The target is a bacterial DUF4258 domain-containing protein, and the sequence shown may be just one domain of it.

Target sequence: MNFIFRSHAIKRMFERSVGPEDMRHVPTTGKTIREYPDDTSYPSRLILGWVADKPLHVVVAVDAGTEASIIITVYEPDPTIWEADFKRKEP

Starting minibinder: DEEELEEEIFDEFAEFMLIFQNFLLSQARNGSRKNIRKIRKSGRKLIKVLVRLFLDFLRRKGLSRKKIRKYKKKFIRYLEWFLDFYIRELKANQ

Predicted structure:
């Protein structure tokens, strides 16, 4: 299985000191909390996962032809936007 | 301002990492497990070139020596991280 990191994801990984091994771990052990079937190239999913005790949101898609995991973006959920479980936005 | 400069640095970092990622992906497509040592050697040579180019970029932006050293160290760490990650991916696809 191949990983392809999109430019925006690489940028945020560098900014937040997140490595490629974290991007293998989080989509595997995390929970899909949203789906985006209308993404431009491939359907994508928002995954909530953790690096140690730090919550991460990872947007990932899978290229059906190559089975490559495409890491579109990564961020730490903003606690002023997301509820304490990081799964639902605050009203 | 400083936030715009940081975004430019992050953009340039991402561009160099994309070049490195494309090299590694081409090695995975065309390489075999027998060639892992050659892939690692070629990857380290490319790392040296990319680090030099990134340093030239940082100098042209007028960063202090302290900030240049900080970003250089982080850039090398990420290049080495990606190299090791892709080598492990190659081994796992045996």
């Amino acid at each position: 299985m191949n990983f392809i990191f999109r430019s925006h994801a690489i940028k945020r990984m560098f900014e937040r000191s997140v490595g490629p091994e974290d991007m293998r771990h989080v989509p595997t052990t995390g929970k899909t909390i949203r789906e985006y079937p209308d993404d431009t190239s491939y359907p994508s999913r928002l995954i909530l996962g953790w690096v140690a005790d730090k919550p991460l949101h990872v947007v990932v898609a899978v290229d059906a032809g190559t089975e490559a995991s495409i890491i579109i973006t990564v961020y730490e959920p903003d606690p002023t936007i997301w509820e304490a479980d990081f799964k639902r936005k605050e009203p | 301002d400083e936030e715009e400069l940081e975004e430019e640095i992050f953009d340039e970092f991402a561009e160099f990492m994309l070049i490195f990622q494309n090299f590694l992906l081409s090695q995975a497509r065309n390489g075999s497990r027998k060639n892992i040592r050659k892939i690692r050697k070629s990857g380290r040579k490319l790392i040296k070139v990319l680090v030099r180019l990134f340093l030239d970029f940082l100098r042209r932006k007028g960063l202090s020596r302290k900030k240049i050293r900080k970003y250089k160290k982080k850039f090398i760490r990420y290049l080495e991280w990606f190299l090791d990650f892709y080598i492990r991916e190659l081994k796992a696809n045996q």

Each effect rests on a computer's assessment of a predicted interface, so structures and outcomes alike are computed, not measured.

## Variant 1: position 13

The first change is phenylalanine 13 to glutamine, in the binder's first helix, where the ring rests against the target's Ile10 and Phe14. Predicted affinity is about the same, and the starting design stays. Gln13 reaches only Phe14, which gains contact with the binder's Met17 and Phe75 while losing its Tyr71. Neighbouring side chains seem able to make up for the missing ring.

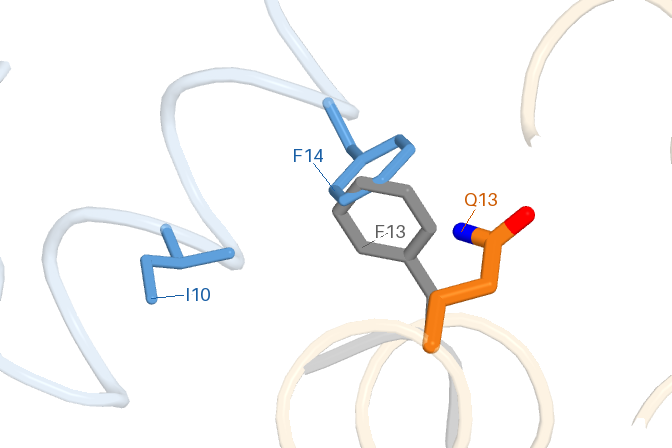
Phenylalanine 13 to glutamine beside the target's Ile10 and Phe14, with the old side chain gray, the new one orange and target residues blue. Only one of the repeated predictions is pictured each time, with dashes for its possible hydrogen bonds; the description keeps to bonds found in a majority of the models.

## Variant 2: position 18

Further along that helix, the change is leucine 18 to asparagine. The leucine lies against the target's Ser7 and Ile10. Predicted affinity hardly moves, and the change is not kept. The polar asparagine only grazes those two residues, which suggests that this hydrophobic contact contributes little.

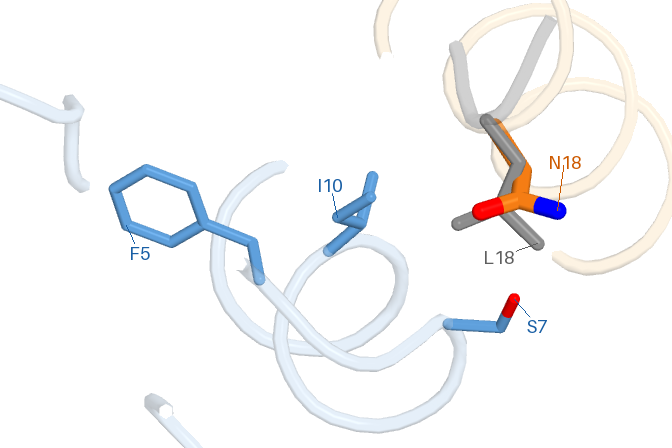
Leucine 18 to asparagine, with the target's Phe5, Ser7 and Ile10.

## Variant 3: positions 25, 75, 85 and 88

This variant combines leucine 25 to isoleucine, phenylalanine 75 to valine, phenylalanine 85 to arginine and arginine 88 to asparagine. Leu25 and Phe75 only brush the target. In the binder's third helix, Phe85 sits among the target's Phe3, Phe5, Pro20, Glu21 and Arg24, and Arg88 forms a salt bridge with Glu21.

Predicted affinity is lower, so the starting design remains the best so far. Val75 touches the target's Phe14, but Ile25 and Asn88 make no lasting contact, and Arg85 meets only the target's Arg24, another positive charge. Lost aromatic packing, repulsion and the missing salt bridge could all contribute.

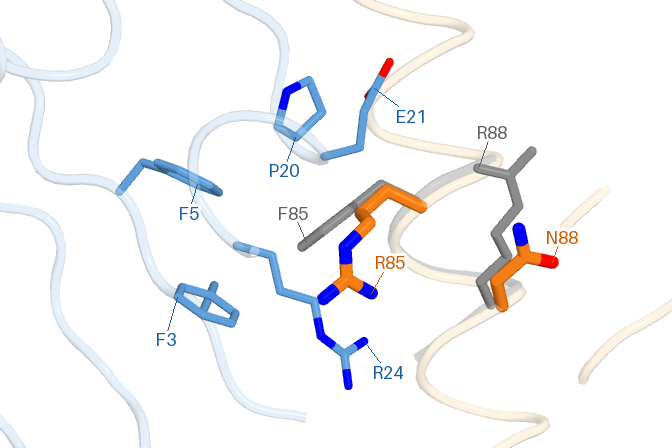
Phenylalanine 85 to arginine and arginine 88 to asparagine, with the target's Phe3, Phe5, Pro20, Glu21 and Arg24.

## Variant 4: positions 21, 25, 85 and 93

The changes are glutamine 21 to arginine, leucine 25 to glutamine, phenylalanine 85 to leucine and asparagine 93 to arginine. Gln21 lies on the target's Ile4 and Phe5 and hydrogen bonds to the Phe5 backbone, while Asn93 bonds to the backbone of Met1. Leu25 is marginal, and Phe85 occupies the patch around the target's Phe3 and Pro20.

The result is a much lower predicted affinity, and nothing is kept. Arg21 retains the hydrogen bond without the packing, Leu85 scarcely reaches the target's Phe5, and Gln25 and Arg93 have no stable partner. The binder also loosens against the target's Ile10 and Met13, so the loss may reflect poorer seating of both helices.

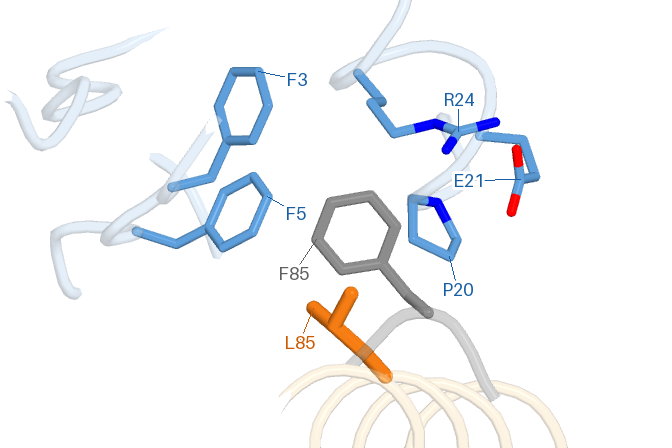
Phenylalanine 85 to leucine, with the target's Phe3, Phe5, Pro20, Glu21 and Arg24.

## Variant 5: position 10

Here the change is phenylalanine 10 to leucine. The ring lies along a target helix, touching Lys11, Phe14 and Glu15. Predicted affinity is higher, and this becomes the best design so far. Leu10 touches the same three residues, while the binder's Ala14 gains the target's Ser7 and its Glu7 loses a salt bridge to Arg12. A smaller hydrophobic side chain may let the helices settle together better, though the contacts alone do not explain the gain.

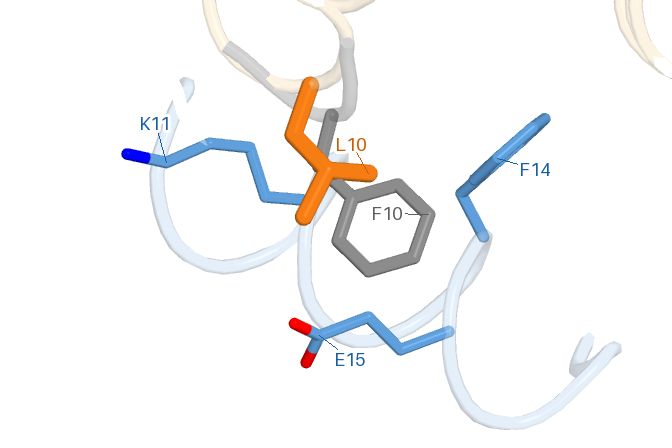
Phenylalanine 10 to leucine, with the target's Lys11, Phe14 and Glu15.

## Variant 6: positions 10, 28, 85 and 86

Next come leucine 10 to methionine, alanine 28 to aspartate, phenylalanine 85 to methionine and tyrosine 86 to phenylalanine. Leu10 meets the target's Lys11, Phe14 and Glu15, and Ala28 skims Met1. Beside the broad contact of Phe85, Tyr86 hydrogen bonds to the backbone of the target's Phe3.

These changes give a lower predicted affinity and are set aside. Met10 loses the target's Glu15, Met85 holds only Phe5, and neither Asp28 nor Phe86 makes steady contact. A flexible methionine probably covers the patch at position 85 less well than a ring, though its effect is not isolated.

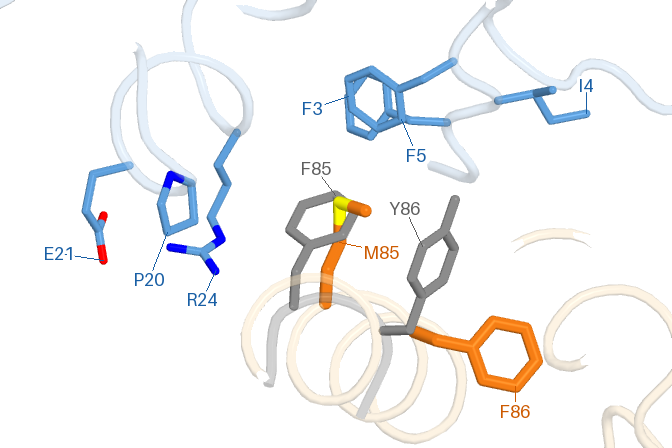
Phenylalanine 85 to methionine and tyrosine 86 to phenylalanine, with the target's Phe3, Phe5, Pro20 and Arg24.

## Variant 7: positions 21, 82, 85 and 86

This variant makes glutamine 21 to serine, phenylalanine 82 to glutamine, phenylalanine 85 to lysine and tyrosine 86 to glutamate. Phe82 nestles against the target's Phe5, Met13 and Pro20, next to Phe85. Gln21 and Tyr86 bond to the backbone of a target strand.

Predicted affinity is far lower, and the Leu10 design stands. The binder cannot be placed reliably, so its new contacts are unknown. Putting polar or charged groups in place of three aromatic rings plausibly leaves the target's hydrophobic surface without a partner.

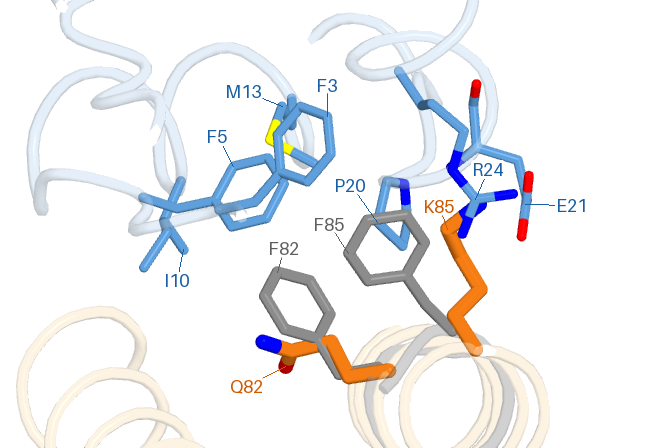
Phenylalanine 85 to lysine and phenylalanine 82 to glutamine, overlaid on the earlier design's pose with the target's Phe3, Phe5, Met13 and Pro20.

## Variant 8: positions 5, 13, 78 and 81

The changes are leucine 5 to glutamate, phenylalanine 13 to glutamine, tyrosine 78 to methionine and tryptophan 81 to glutamine. Leu5 has no regular target contact, and Phe13 touches the target's Ile10 and Phe14. Tyr78 lies on the target's Met13, Phe14 and Val18, bonding to the backbones of Met13 and Val18, while Trp81 covers Gly19 and Pro20.

Predicted affinity is higher, and all four changes join Leu10 in the best design so far. Glu5 stays off the interface. Met78 keeps the target's Met13 and Phe14 without the hydrogen bonds, Gln81 keeps Pro20, and Gln13 keeps Phe14, which the binder's Met17 and Phe75 now also touch. Slimmer side chains may fit better around that target ring. No single change can take the credit, and Gln13 alone makes little difference in variant 1.

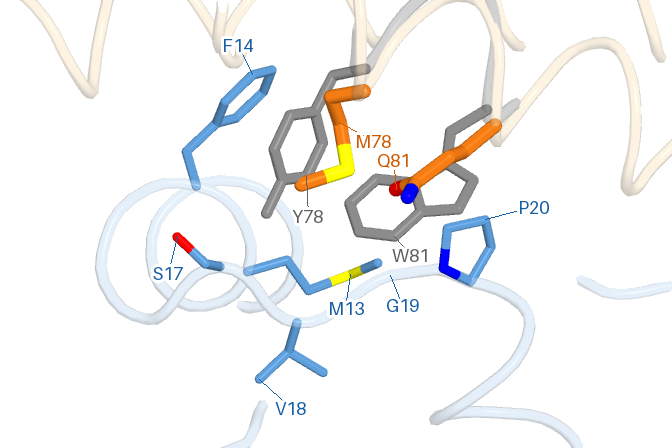
Tyrosine 78 to methionine and tryptophan 81 to glutamine, with the target's Met13, Phe14, Val18, Gly19 and Pro20.

## Variant 9: positions 10, 21, 85 and 88

This set is leucine 10 to asparagine, glutamine 21 to arginine, phenylalanine 85 to asparagine and arginine 88 to aspartate. Leu10 now touches the target's Phe14 and Glu15, Gln21 holds Phe5, Phe85 fills its patch, and Arg88 pairs with Glu21 while lying near Arg24.

The variant is dropped, with much lower predicted affinity and no dependable placement on the target. Two hydrophobic contacts turn polar, and Asp88 would face the target's negative Glu21, any of which could weaken the fit.

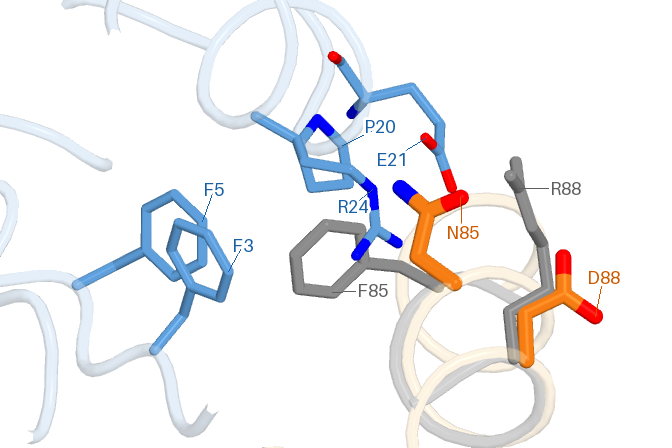
Phenylalanine 85 to asparagine and arginine 88 to aspartate, overlaid on the earlier design's pose with the target's Phe3, Phe5, Pro20, Glu21 and Arg24.

## Variant 10: positions 7, 14, 85 and 89

Here the changes are glutamate 7 to aspartate, alanine 14 to threonine, phenylalanine 85 to histidine and glutamate 89 to serine. Glu7 forms salt bridges with the target's Lys11 and Arg12, and Ala14 touches Ile10. Glu89, a turn beyond Phe85, rests on the target's Phe3 and pairs with Arg24.

Predicted affinity comes out lower, and the variant 8 design is retained. Asp7 pairs only with the target's Lys11, Thr14 adds Ser7, and Ser89 just skims Met1. His85 touches the target's Pro20 and Arg24 and hydrogen bonds to Glu21, but leaves Phe3 and Phe5. That new bond apparently cannot offset the lost packing and salt bridges.

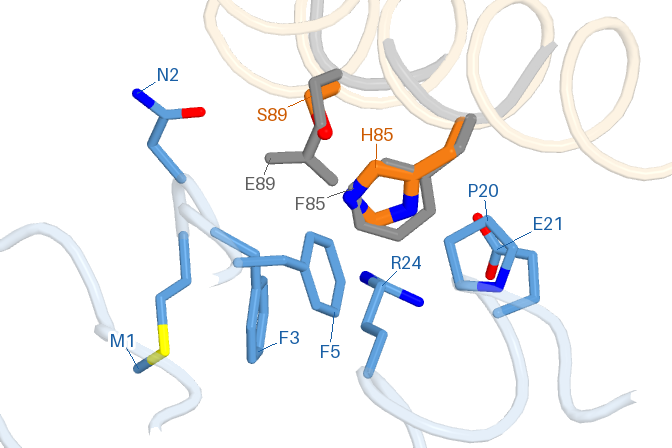
Phenylalanine 85 to histidine and glutamate 89 to serine, with the target's Phe3, Phe5, Pro20, Glu21 and Arg24.

## Variant 11: positions 14, 21, 75 and 93

The variant carries alanine 14 to glycine, glutamine 21 to lysine, phenylalanine 75 to alanine and asparagine 93 to serine. These residues touch the target's Ile10, Phe5, Phe14 and, faintly, Met1, respectively.

Predicted affinity is much lower, so none is adopted. Lys21 still bonds to the target's Phe5 backbone but no longer packs there. Gly14 and Ser93 lack stable contacts, Ala75 hardly reaches the target's Phe14, and the binder's Tyr86 and Glu89 let go of Phe3. Thinner packing at several sites is a likely cause, and glycine may also destabilize the helix.

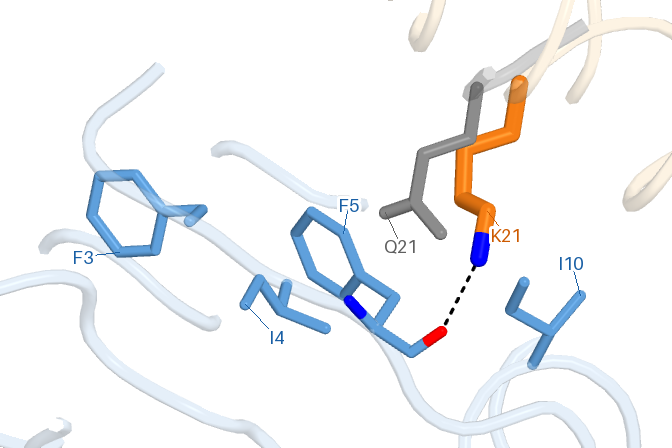
Glutamine 21 to lysine, with the target's Phe3, Ile4, Phe5 and Ile10.

## Variant 12: positions 7, 10, 21 and 86

The changes are glutamate 7 to valine, leucine 10 to methionine, glutamine 21 to glutamate and tyrosine 86 to phenylalanine. Glu7 pairs with the target's Lys11 and Arg12, Leu10 meets Phe14 and Glu15, and Gln21 and Tyr86 bond to the backbones of Phe5 and Phe3.

With far lower predicted affinity and no trustworthy pose, this variant is not kept. Valine cannot form salt bridges, and glutamate lacks the amide group that lets glutamine donate a hydrogen bond. Either could matter.

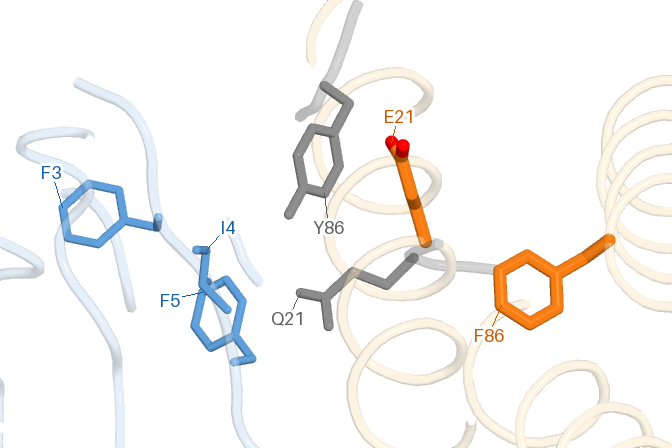
Glutamine 21 to glutamate and tyrosine 86 to phenylalanine, with the target's Phe3, Ile4 and Phe5.

## Variant 13: positions 7, 14, 18 and 85

This one joins glutamate 7 to glutamine, alanine 14 to threonine, leucine 18 to methionine and phenylalanine 85 to leucine. The first three line the target helix at Ser7, Ile10, Lys11 and Arg12, and Phe85 spans the patch from Phe3 to Arg24.

Predicted affinity is lower, leaving the best design so far as it is. Thr14 broadens its contact and Met18 keeps the leucine's partners, but Gln7 trades the salt bridges for a hydrogen bond to the target's Lys11. Leu85 misses the target's Phe3 and Glu21, and the binder's Tyr86 loses its backbone bond. Hydrophobic character alone may not suffice at position 85.

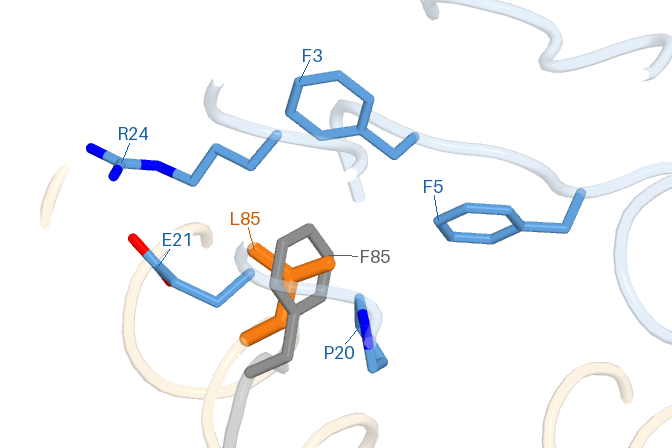
Phenylalanine 85 to leucine, with the target's Phe3, Phe5, Pro20, Glu21 and Arg24.

## Variant 14: positions 10, 21, 82 and 89

The changes are leucine 10 to alanine, glutamine 21 to tyrosine, phenylalanine 82 to isoleucine and glutamate 89 to leucine. Leu10 touches the target's Phe14 and Glu15, Gln21 holds Phe5, Phe82 spans Phe5, Met13 and Pro20, and Glu89 meets Phe3 and Arg24.

Together they give a much lower predicted affinity and are discarded. Ala10 keeps both partners. Tyr21 lies on the target's Phe5 and Ile10 without the backbone bond, Ile82 reaches only Pro20, and Leu89 keeps Phe3 but has no salt bridge. The losses at these last three positions are the likelier explanation.

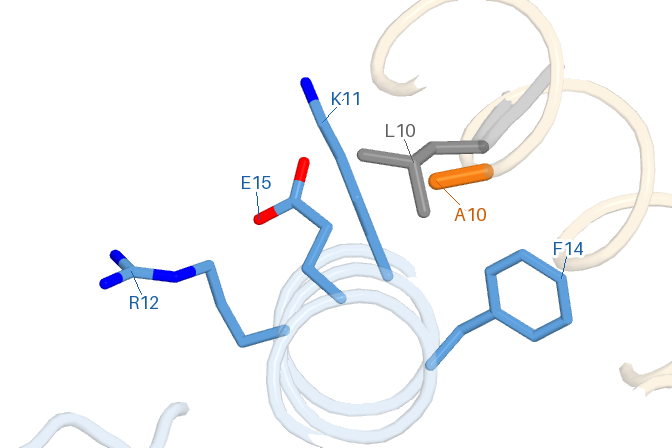
Leucine 10 to alanine, with the target's Lys11, Arg12, Phe14 and Glu15.

## Variant 15: position 17

The change is methionine 17 to alanine, at a residue touching the target's Ile10 and Phe14. Predicted affinity is essentially unchanged, and methionine stays. Ala17 still meets Phe14, although both it and the binder's Leu18 lose Ile10. A long side chain appears optional here.

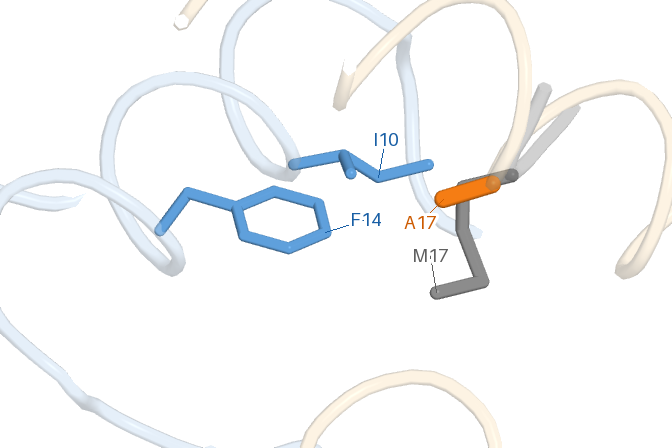
Methionine 17 to alanine, with the target's Ile10 and Phe14.

## Variant 16: position 36

In the binder's second helix, the change is isoleucine 36 to leucine, at a site with no persistent target contact. Predicted affinity stays level, and the change is not taken forward. Leucine makes no steady contact either, so this conservative swap probably leaves the interface alone.

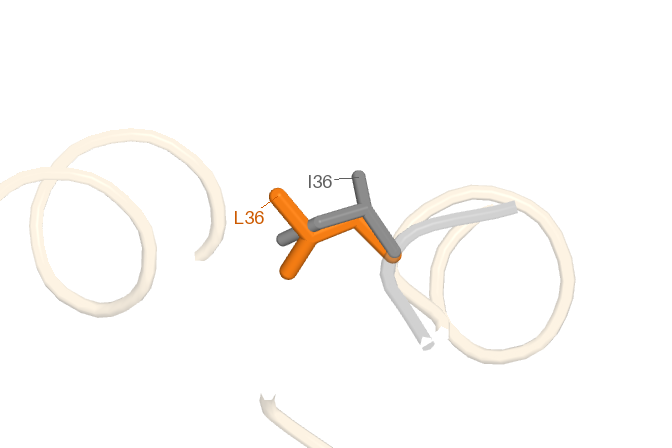
Isoleucine 36 to leucine, with no target residue close enough to draw.

## Variant 17: position 86

This time tyrosine 86 to phenylalanine is made alone, at the residue bonded to the target's Phe3 backbone. There is little difference in predicted affinity, and tyrosine is retained. Without the hydroxyl, Phe86 has no stable target contact. The bond thus seems dispensable, which points to the other changes in variants 6 and 12 as the source of their losses.

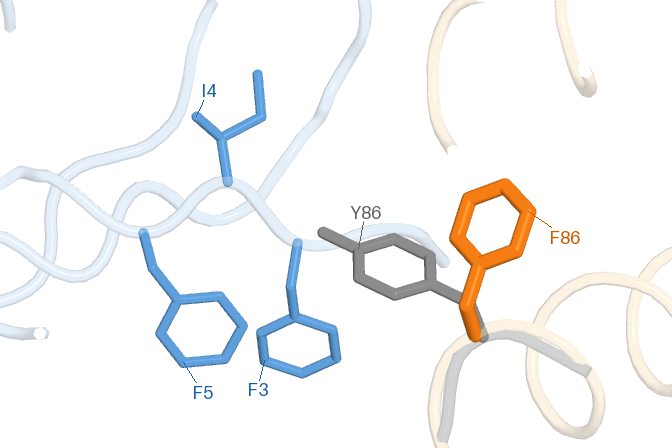
Tyrosine 86 to phenylalanine, with the target's Phe3, Ile4 and Phe5.

## Variant 18: positions 10, 13, 85 and 88

The changes are leucine 10 to tyrosine, glutamine 13 to glutamate, phenylalanine 85 to arginine and arginine 88 to serine. Leu10 and Gln13 flank the target's Phe14, Phe85 sits between Phe3, Phe5 and Pro20, and Arg88 pairs with Glu21.

Predicted affinity is far lower, the binder's position is uncertain, and the changes are rejected. As in variant 3, arginine displaces the ring at 85 and the salt bridge from 88 is removed. Added bulk and charge near the target's Phe14 may compound this.

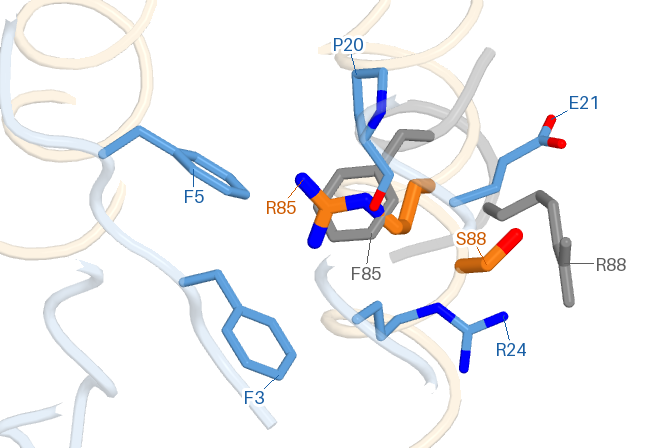
Phenylalanine 85 to arginine and arginine 88 to serine, with the target's Phe3, Phe5, Pro20, Glu21 and Arg24.

## The resulting design

The overall best is variant 8, which differs from the start by Glu5, Leu10, Gln13, Met78 and Gln81. Its predicted affinity is far higher than the starting design's, and its interface is modelled with confidence.

Final sequence: DEEEEEEEILDEQAEFMLIFQNFLLSQARNGSRKNIRKIRKSGRKLIKVLVRLFLDFLRRKGLSRKKIRKYKKKFIRMLEQFLDFYIRELKANQ

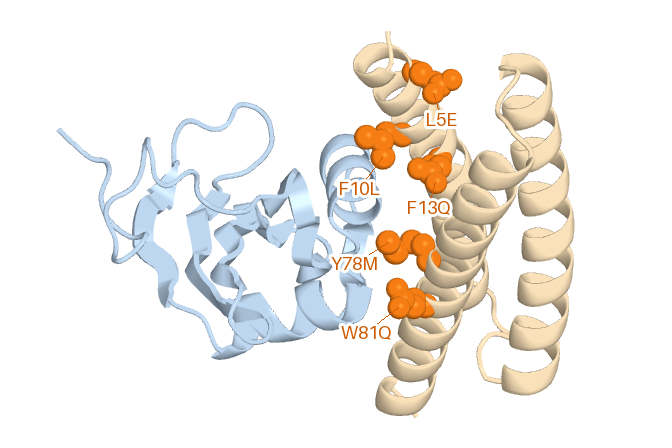
The whole final complex, with the target pale blue, the binder pale orange and the side chains that differ from the start as orange spheres.

## What the target wants

The predictions favor phenylalanines at binder positions 82 and 85, covering the target's Phe3, Phe5, Met13 and Pro20, and glutamine at 21, which both packs against Phe5 and bonds to its backbone. Every variant replacing one of these has lower predicted affinity, by a wide margin whenever 21 or 82 is involved. All those variants carry other changes, so the individual contributions remain inferred.

Around the target's Phe14 and Pro20, the predictions favor moderate size. Leucine at binder position 10 is the only gain traced to one change, while Gln13, Met78 and Gln81 are favored as a group with Glu5. Complementary charges also look worth keeping: the binder's Glu7 and Asp11 by the target's Lys11 and Arg12, its Arg88 by Glu21, and its Glu89 by Arg24. Binder positions 17, 18, 36 and 86 each tolerate the single change tried.

The predictions argue against charged side chains at binder positions 21 and 85, against smaller or polar replacements for the rings at 82 and 85, and against giving up packing and salt bridges together.